Designing a nanobody against a Sphingobacteriaceae phosphoesterase domain

The target is a calcineurin-like phosphoesterase domain-containing protein from Sphingobacteriaceae, and the sequence shown may be just one domain of it. The binder is a nanobody of 118 residues.

Target sequence: MKKALFCGVFLLFAFGCNSDEYSPNQVFNRNTEKDVNAREITSLPQKPVGTPIKIVISGDTQRSYKEAIAFVNHVNTRSDIDFVILNGDISDFGLLSEFESILKIYNGLKVPFISIIGNHDLVANGRAIYERMFGPLNFTFNYAGVRFVCHDTNGREYNFNGTTPNLTWLKNNFKLNSETTHLVAISHVPPTDGDFDPALVNPYENLFNQTPGLIASIHSHRHGKLETHYQHGKGIPFLITNAIVNSAYTILNIKNGQINAEEINF

Starting nanobody: QVKLEESGGGLVQAGGSLRLSCAASGSTSNIITMGWFRQAPGKEREFVADIILLRGFPYYADSVKGRFTIYRDNYKNTVYLQMNSLKPEDTAVYYCNAEDRLTGKQYWGQGTQVTVSS

Structure prediction before any mutation:
Amino acid sequence: MKKALFCGVFLLFAFGCNSDEYSPNQVFNRNTEKDVNAREITSLPQKPVGTPIKIVISGDTQRSYKEAIAFVNHVNTRSDIDFVILNGDISDFGLLSEFESILKIYNGLKVPFISIIGNHDLVANGRAIYERMFGPLNFTFNYAGVRFVCHDTNGREYNFNGTTPNLTWLKNNFKLNSETTHLVAISHVPPTDGDFDPALVNPYENLFNQTPGLIASIHSHRHGKLETHYQHGKGIPFLITNAIVNSAYTILNIKNGQINAEEINF
Amino acid sequence: QVKLEESGGGLVQAGGSLRLSCAASGSTSNIITMGWFRQAPGKEREFVADIILLRGFPYYADSVKGRFTIYRDNYKNTVYLQMNSLKPEDTAVYYCNAEDRLTGKQYWGQGTQVTVSS
């Protein structure tokens, strides 16, 4: 029983033999946090549909622990933030010790935080560790009438094999329901970056621009000042945000189906 | 509406210990932090400690770090302040505080007296 399931899981995820054989008590003990995204999503306050939303978003902490502490302190001085998005690369090498260290820092945020998978988080055995600690790589949640569609765009980490981003999953999850009026997509690698699967750039952007109610796509990864990309100069904005390593985050304001972004340096 | 009920104050000798508790009741689902402020006669109310209820993450004023410990119960509606190595300058009325994230409203208890004698 144990051998078949373990070997199947580990072989499918391209790890050595299985993660619990390498130091199971030191990798996953009873005090190791798990299901962090589900915990944080469940803790979101109840806000009426259509109420303005203000979100902090930044990515690429990696091992910038001093900057992460400063980020937490700066965000905690604000009284108007609904939640934080940690938009990928909260680790540098996908190590359990890195994920645990950064969680100790981000657990100091007074508002909920939700993590998105980045390309550095997928290094080595990082996917298995991340999925256990944070949850699925592709997921959705609703807040104040907006459906957030969070997904994996780290195509280079899959050798550009055409699976990532998963366009079928995105199409199935870009649907509004009775409690949502707008969509916002969030992922780490933008379609303009060389680490995005080049065969998927056009179908991804076409899908986004053809999706009713989708108002923006939010990305990070590039470690530069806030910039906006449009497919062929039109359609929805693809926002590419700065990084915690650069002591920056972005405030996203969502109101009446409109999105506004402002970069904050701390 | 949120109501806060403190208990555990009293008189103690320097070097001694006390444990304060604060129970929250009412509409508590949006309370993000609970904690303690204190006010000595003729002084402004000052922060002592609080805890982020969701994660149990504590914050402390510098003057109490290493001596005071804040923690929450399993149901996240009661917080405790364990005060060790008490000093006469810890003498104050201690007020429980809670912050509601949805409204921005802060709630205060009635206060409990802590007196530390030399």

The site spans helical stretches around target residues R39, N76 and N107, together with the loops near P45, S79 and K110. Numbering runs sequentially along each chain and follows no antibody scheme. All structures and outcomes here are computed, not measured, so real binding may differ. Each variant is made from the best design so far, called the template, and compared with it.

What happens with R101H? In the starting nanobody, this CDR3 arginine rests against the target's P45 and P112 and hydrogen bonds to the backbone of D82.

Result: The variant is predicted to bind far more weakly, and the template stays. No reliable pose emerges. Histidine is shorter and usually uncharged, so it probably cannot match arginine's reach to a backbone oxygen.

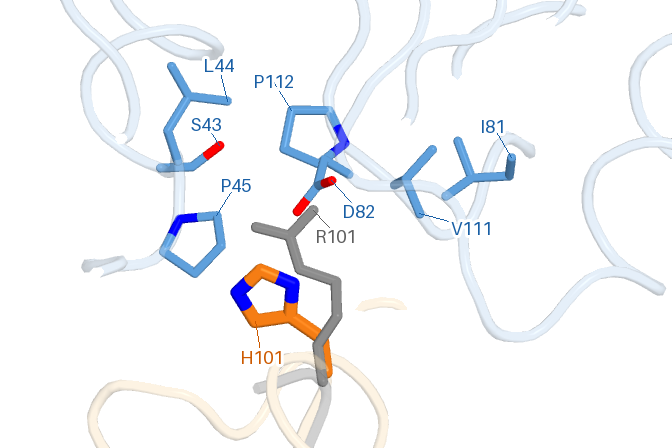
R101H laid onto the template's pose near target P45, D82 and P112, with the old side chain gray, the new one orange and target residues blue. These views use one predicted model apiece and draw its polar contacts as dashes; the discussion ignores those that don't recur across predictions.

How does N30E fare? This CDR1 asparagine only grazes the target's P45 and Q46.

Result: Predicted binding is weaker, so N30 is kept. The nanobody sits differently, and the glutamate finds no lasting partner. A small, neutral polar side chain may suit this edge of the site better than a longer, charged one.

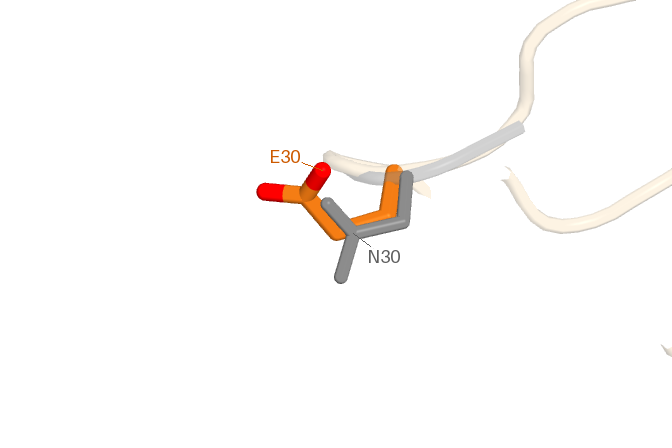
N30E, with the old binder laid onto the new pose and no target residue close enough to draw.

What about G56N, which gives a side chain to a CDR2 glycine that has no steady contact with the target?

Result: The replacement is predicted to be tolerated, with no real gain, and is not adopted. The asparagine stays off the target too. Elsewhere, binder E99 gains a salt bridge to target K110, while binder R101 exchanges the target's D82 and P112 for a hydrogen bond to the S43 backbone. These shifts may roughly cancel.

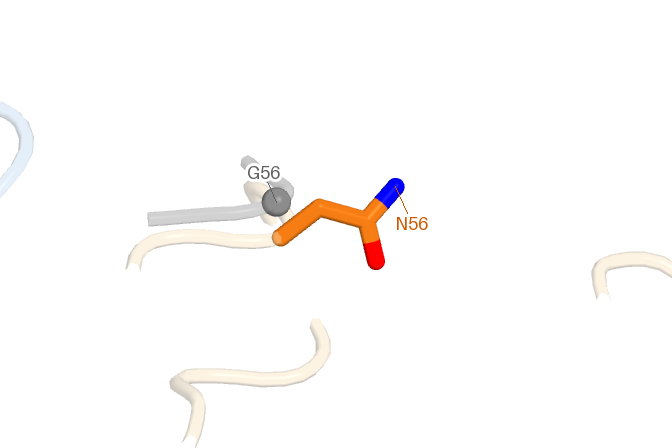
G56N, with no target residue near enough to be shown.

What does L54F do? The CDR2 leucine lies against the target's S43.

Result: The change is computed to be unfavorable, and leucine stays. Phenylalanine keeps the S43 contact and also reaches target P112, but binder R101 loses its own contact with that proline. The larger side chain may be crowding a neighbor, so an added contact need not be a net gain.

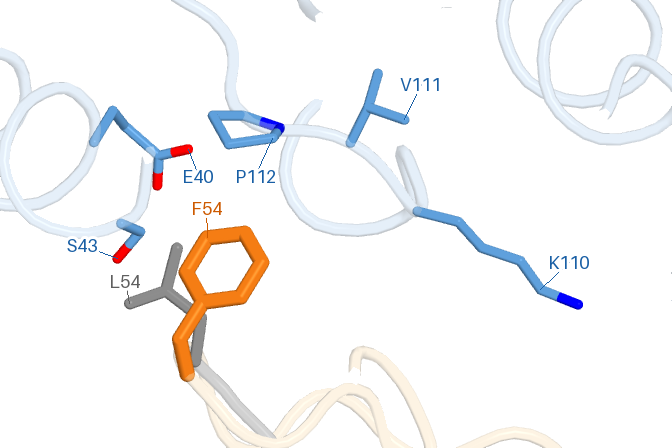
L54F, with the old binder laid onto the new pose, beside target E40, S43 and P112.

How does R101L compare with the template, in which the arginine touches target P45, P112 and the D82 backbone?

Result: It is predicted to be severely damaging and is dropped. As with histidine, the complex cannot be placed with confidence. Leucine could in principle pack against prolines, but its side chain donates no hydrogen bonds. Together, the two replacements suggest that this position needs both length and a polar tip.

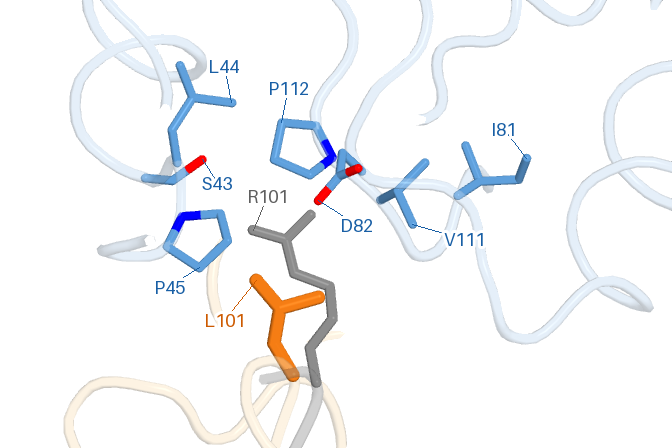
R101L laid onto the template's pose, among target P45, D82, V111 and P112.

What follows from T28I+L54R? The CDR1 threonine has no regular partner on the target, and the CDR2 leucine contacts target S43.

Result: Predicted binding is much weaker, with no dependable pose, and neither replacement is kept. An arginine at 54 would add bulk and positive charge beside binder R55 and near target R39, which may be costly. Since the replacements come together, the loss cannot be assigned to either.

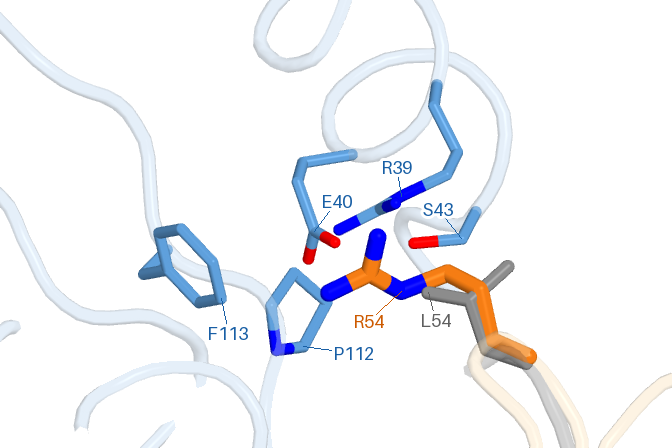
L54R from T28I+L54R, laid onto the template's pose near target R39, E40 and S43.

What is the effect of R55I? This CDR2 arginine forms a salt bridge with target E40 and hydrogen bonds to the backbones of N107, L109 and V111. It also packs against N107, F113 and R39, although R39 shares its positive charge.

Result: The replacement is computed to be highly unfavorable, and the template is unchanged. No convincing pose is found. Isoleucine removes the repulsion from R39, but it can form neither the salt bridge nor the side-chain hydrogen bonds, which apparently matter far more.

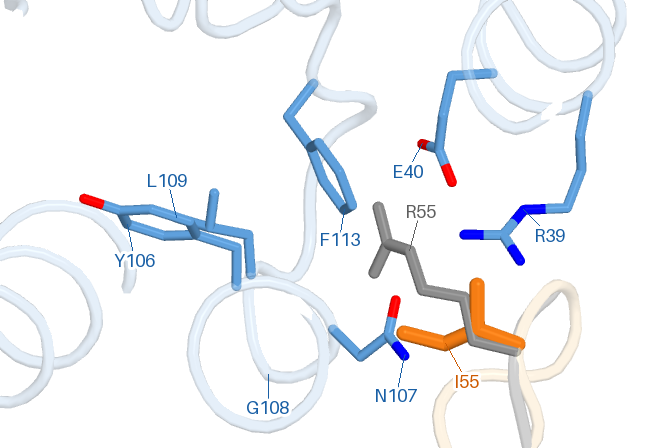
R55I laid onto the template's pose, with target R39, E40, N107, L109 and F113.

Where does Y59Q lead? The binder's tyrosine lies against target G108 and hydrogen bonds to its backbone and to N76.

Result: The variant is predicted to bind more weakly, so tyrosine remains. Glutamine makes no steady contact, and a new salt bridge between binder E99 and target K110 does not make up the difference. Glycine leaves the target's backbone exposed, and a rigid ring probably covers it and positions a hydrogen bond better than a flexible amide can.

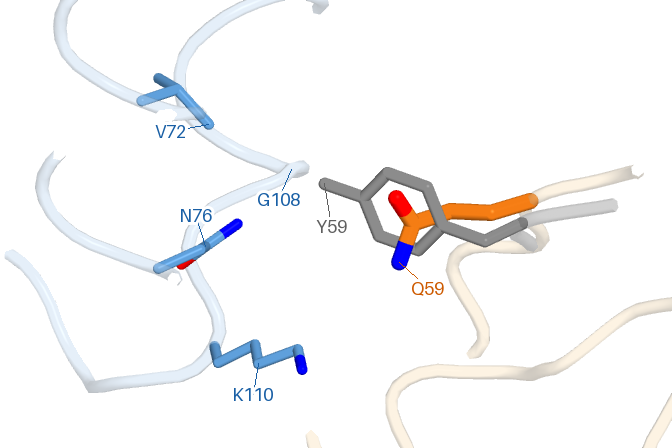
Y59Q near target V72, N76, G108 and K110.

What comes of I32V+L102P? The CDR1 isoleucine just brushes target K110, and the CDR3 leucine makes only glancing contact with target Q46 and K47.

Result: The pair is predicted to be strongly advantageous and becomes the template. V32 packs against target K110, and P102 against target P45, D80 and D82. Binder N30 now rests on P45 and hydrogen bonds to the Q46 backbone, and binder E99 forms a salt bridge with K110. In exchange, binder Y59 stops packing on G108, and binder R101 gives up P45 and its bond to D82. Proline may hold CDR3 in a suitable shape, and the smaller valine may allow a closer fit, but their contributions are not separated.

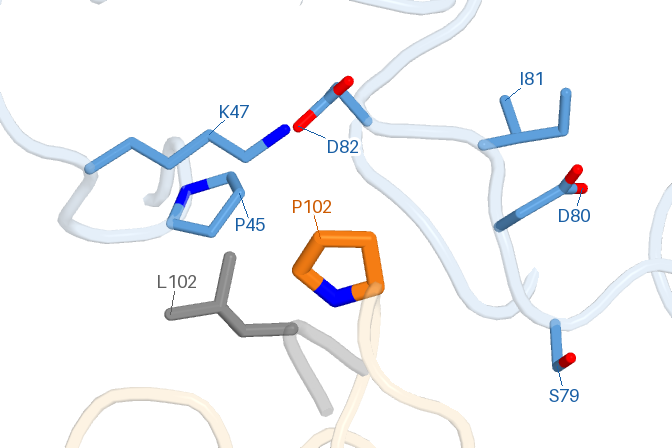
L102P from I32V+L102P, with the old binder laid onto the new pose, beside target P45, D80 and D82.

How does G56N behave in this new template, where the glycine again has no steady target contact?

Result: Predicted binding is essentially unchanged, and glycine is retained. Binder Y59 regains its packing on target G108, but the asparagine itself still finds no partner. In both backgrounds, position 56 seems to accept this side chain without profiting from it.

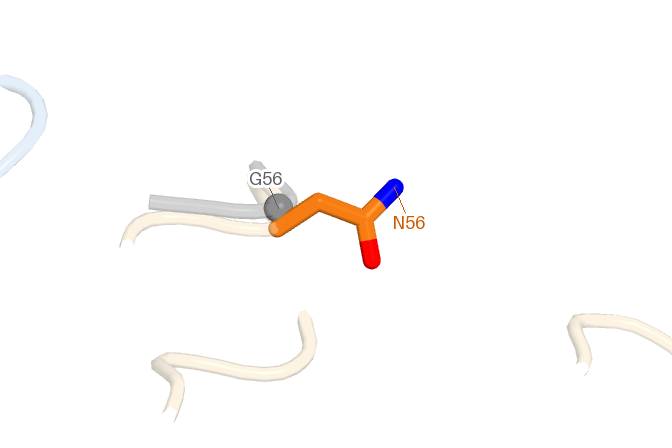
G56N, with no target residue within drawing range.

What happens with Q106H, at a CDR3 glutamine that does not engage the target?

Result: The replacement is computed to be favorable and is carried forward. Histidine makes no steady target contact either, so the contacts do not explain the gain. An effect on the loop's own shape is possible.

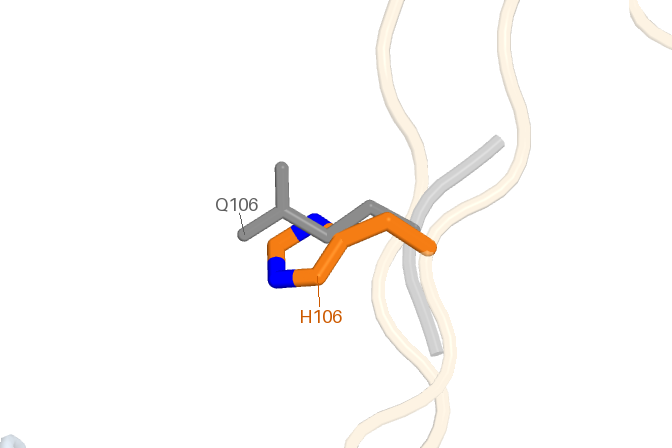
Q106H, with no target residue close enough to appear.

And G104R? This CDR3 glycine makes a backbone-to-backbone hydrogen bond with target S79.

Result: It is predicted to be damaging, and G104 stays. The arginine packs on S79 and bonds to the backbone of target T77, but the original backbone pairing is gone. Target K110 gains a salt bridge with binder D50 and contact with binder Y59, while losing its bridge to E99. Binder R101 also leaves S79, and P102 leaves D82. Glycine probably permits a close approach between the backbones that a large side chain disturbs.

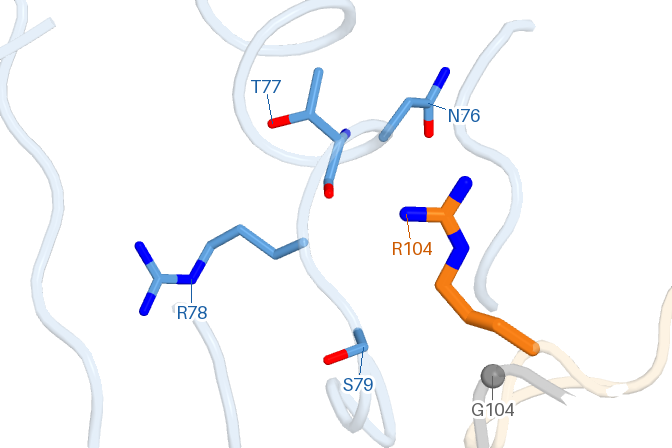
G104R alongside target N76, T77, R78 and S79.

What does D100E do? The CDR3 aspartate has no lasting contact with the target, and the replacement lengthens it by one carbon while keeping its charge.

Result: The variant is predicted to bind more tightly and takes over as the template. The glutamate has no steady target partner either, so the contacts leave the improvement unexplained.

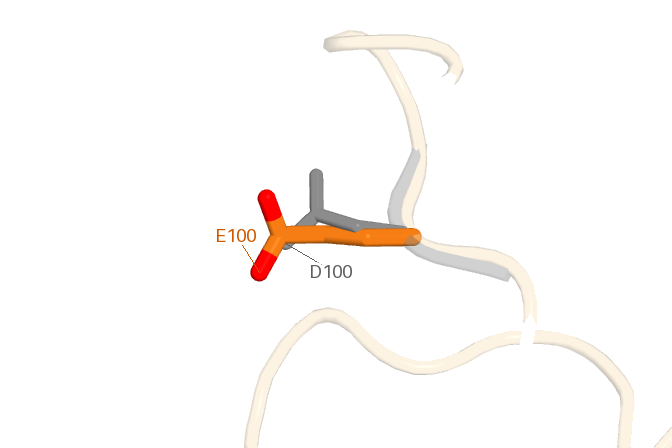
D100E, with no target residue near enough to draw.

How does R101L fare in the present template? Here the arginine hydrogen bonds to the backbones of target N76 and R78 and packs against S79, V111 and the like-charged K110.

Result: Predicted binding is again far weaker, no trustworthy pose is obtained, and arginine is kept. Although R101 has different partners from those at the start, in both settings it reaches the target's backbone. Supplying those hydrogen bonds seems to outweigh any repulsion from K110.

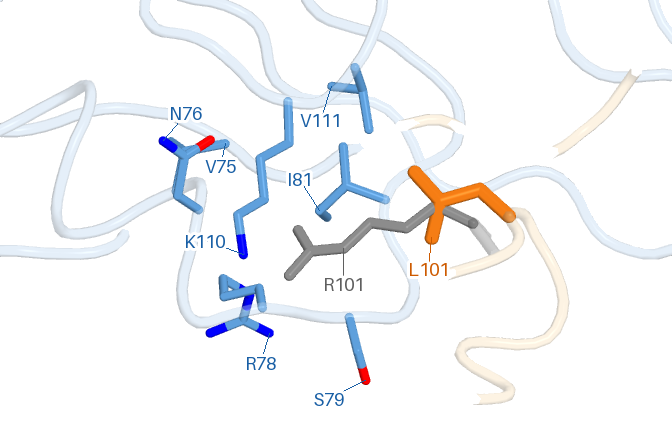
R101L laid onto the template's pose, near target N76, R78, S79, K110 and V111.

What about R55I in this background? The binder's arginine still pairs with target E40, bonds to the N107, L109 and V111 backbones, and lies against R39, N107 and F113.

Result: The change is predicted to be very damaging and is set aside. The nanobody adopts another pose, with the isoleucine against target Y65, S101, K104 and I105. This fits the view that R55 anchors the original pose, and that gains elsewhere cannot stand in for it.

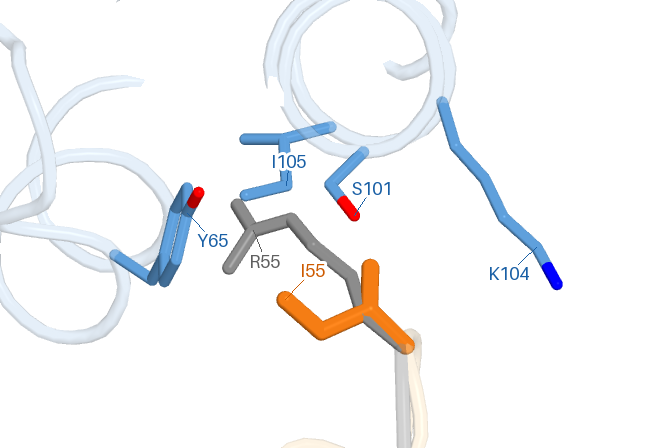
R55I, with the old binder laid onto the new pose, beside target Y65, S101, K104 and I105.

What follows from N30I? The binder's asparagine now packs against target P45 and hydrogen bonds to the Q46 backbone.

Result: It is computed to be unfavorable, so N30 remains. Isoleucine loses steady contact with the target, while binder V32 lets go of K110 and P102 of P45. With glutamate also faring worse earlier, the likely preference is for a compact, neutral side chain that can hydrogen bond.

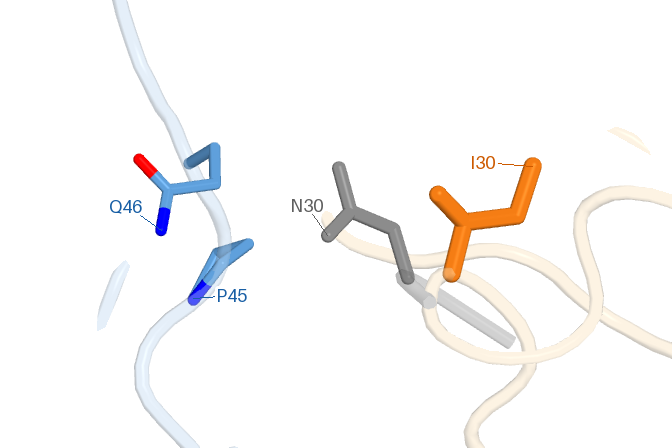
N30I next to target P45 and Q46.

The best design overall carries I32V+D100E+L102P+Q106H. It is predicted to bind far more tightly than the starting nanobody, and its interface is modelled with confidence.

Final nanobody: QVKLEESGGGLVQAGGSLRLSCAASGSTSNIVTMGWFRQAPGKEREFVADIILLRGFPYYADSVKGRFTIYRDNYKNTVYLQMNSLKPEDTAVYYCNAEERPTGKHYWGQGTQVTVSS

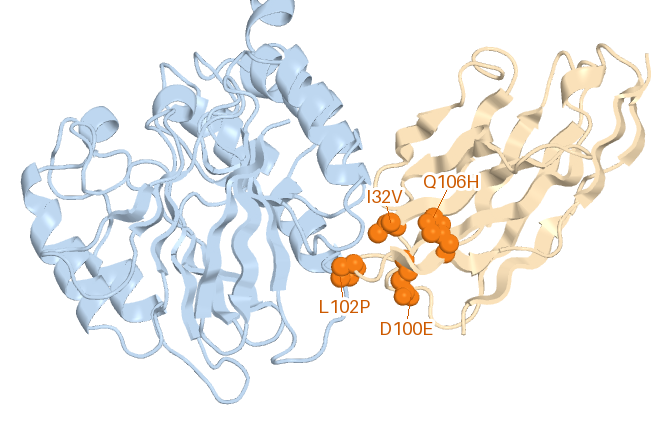
The whole final complex, with the target pale blue, the binder pale orange and the side chains that differ from the start as orange spheres.

What, then, does this target want from a binder? Above all, the predictions favor arginine at binder positions 55 and 101, both reaching exposed target backbone, with R55 also pairing with target E40. Around them, they favor Y59 for a ring and hydrogen bond at target G108, a modestly sized L54 against S43, and a small polar N30 at the P45 and Q46 loop. G104 appears best left without a side chain, so that its backbone can meet target S79.

The combination of V32 and P102 is favored, with valine against target K110 and proline against P45, D80 and D82. Binder T33, E99, I52 and F57 add to the contacts along target N107 to K110, and S29 bonds to Q46, though none of these is varied here. E100 and H106 help for reasons the contacts do not reveal, and position 56 is indifferent between glycine and asparagine.

The predictions argue against shortening either arginine or making it hydrophobic, even to relieve a nearby like charge. They also disfavor added bulk at 54 or 104, an acidic or hydrophobic residue at 30, and trading the ring at 59 for a flexible amide.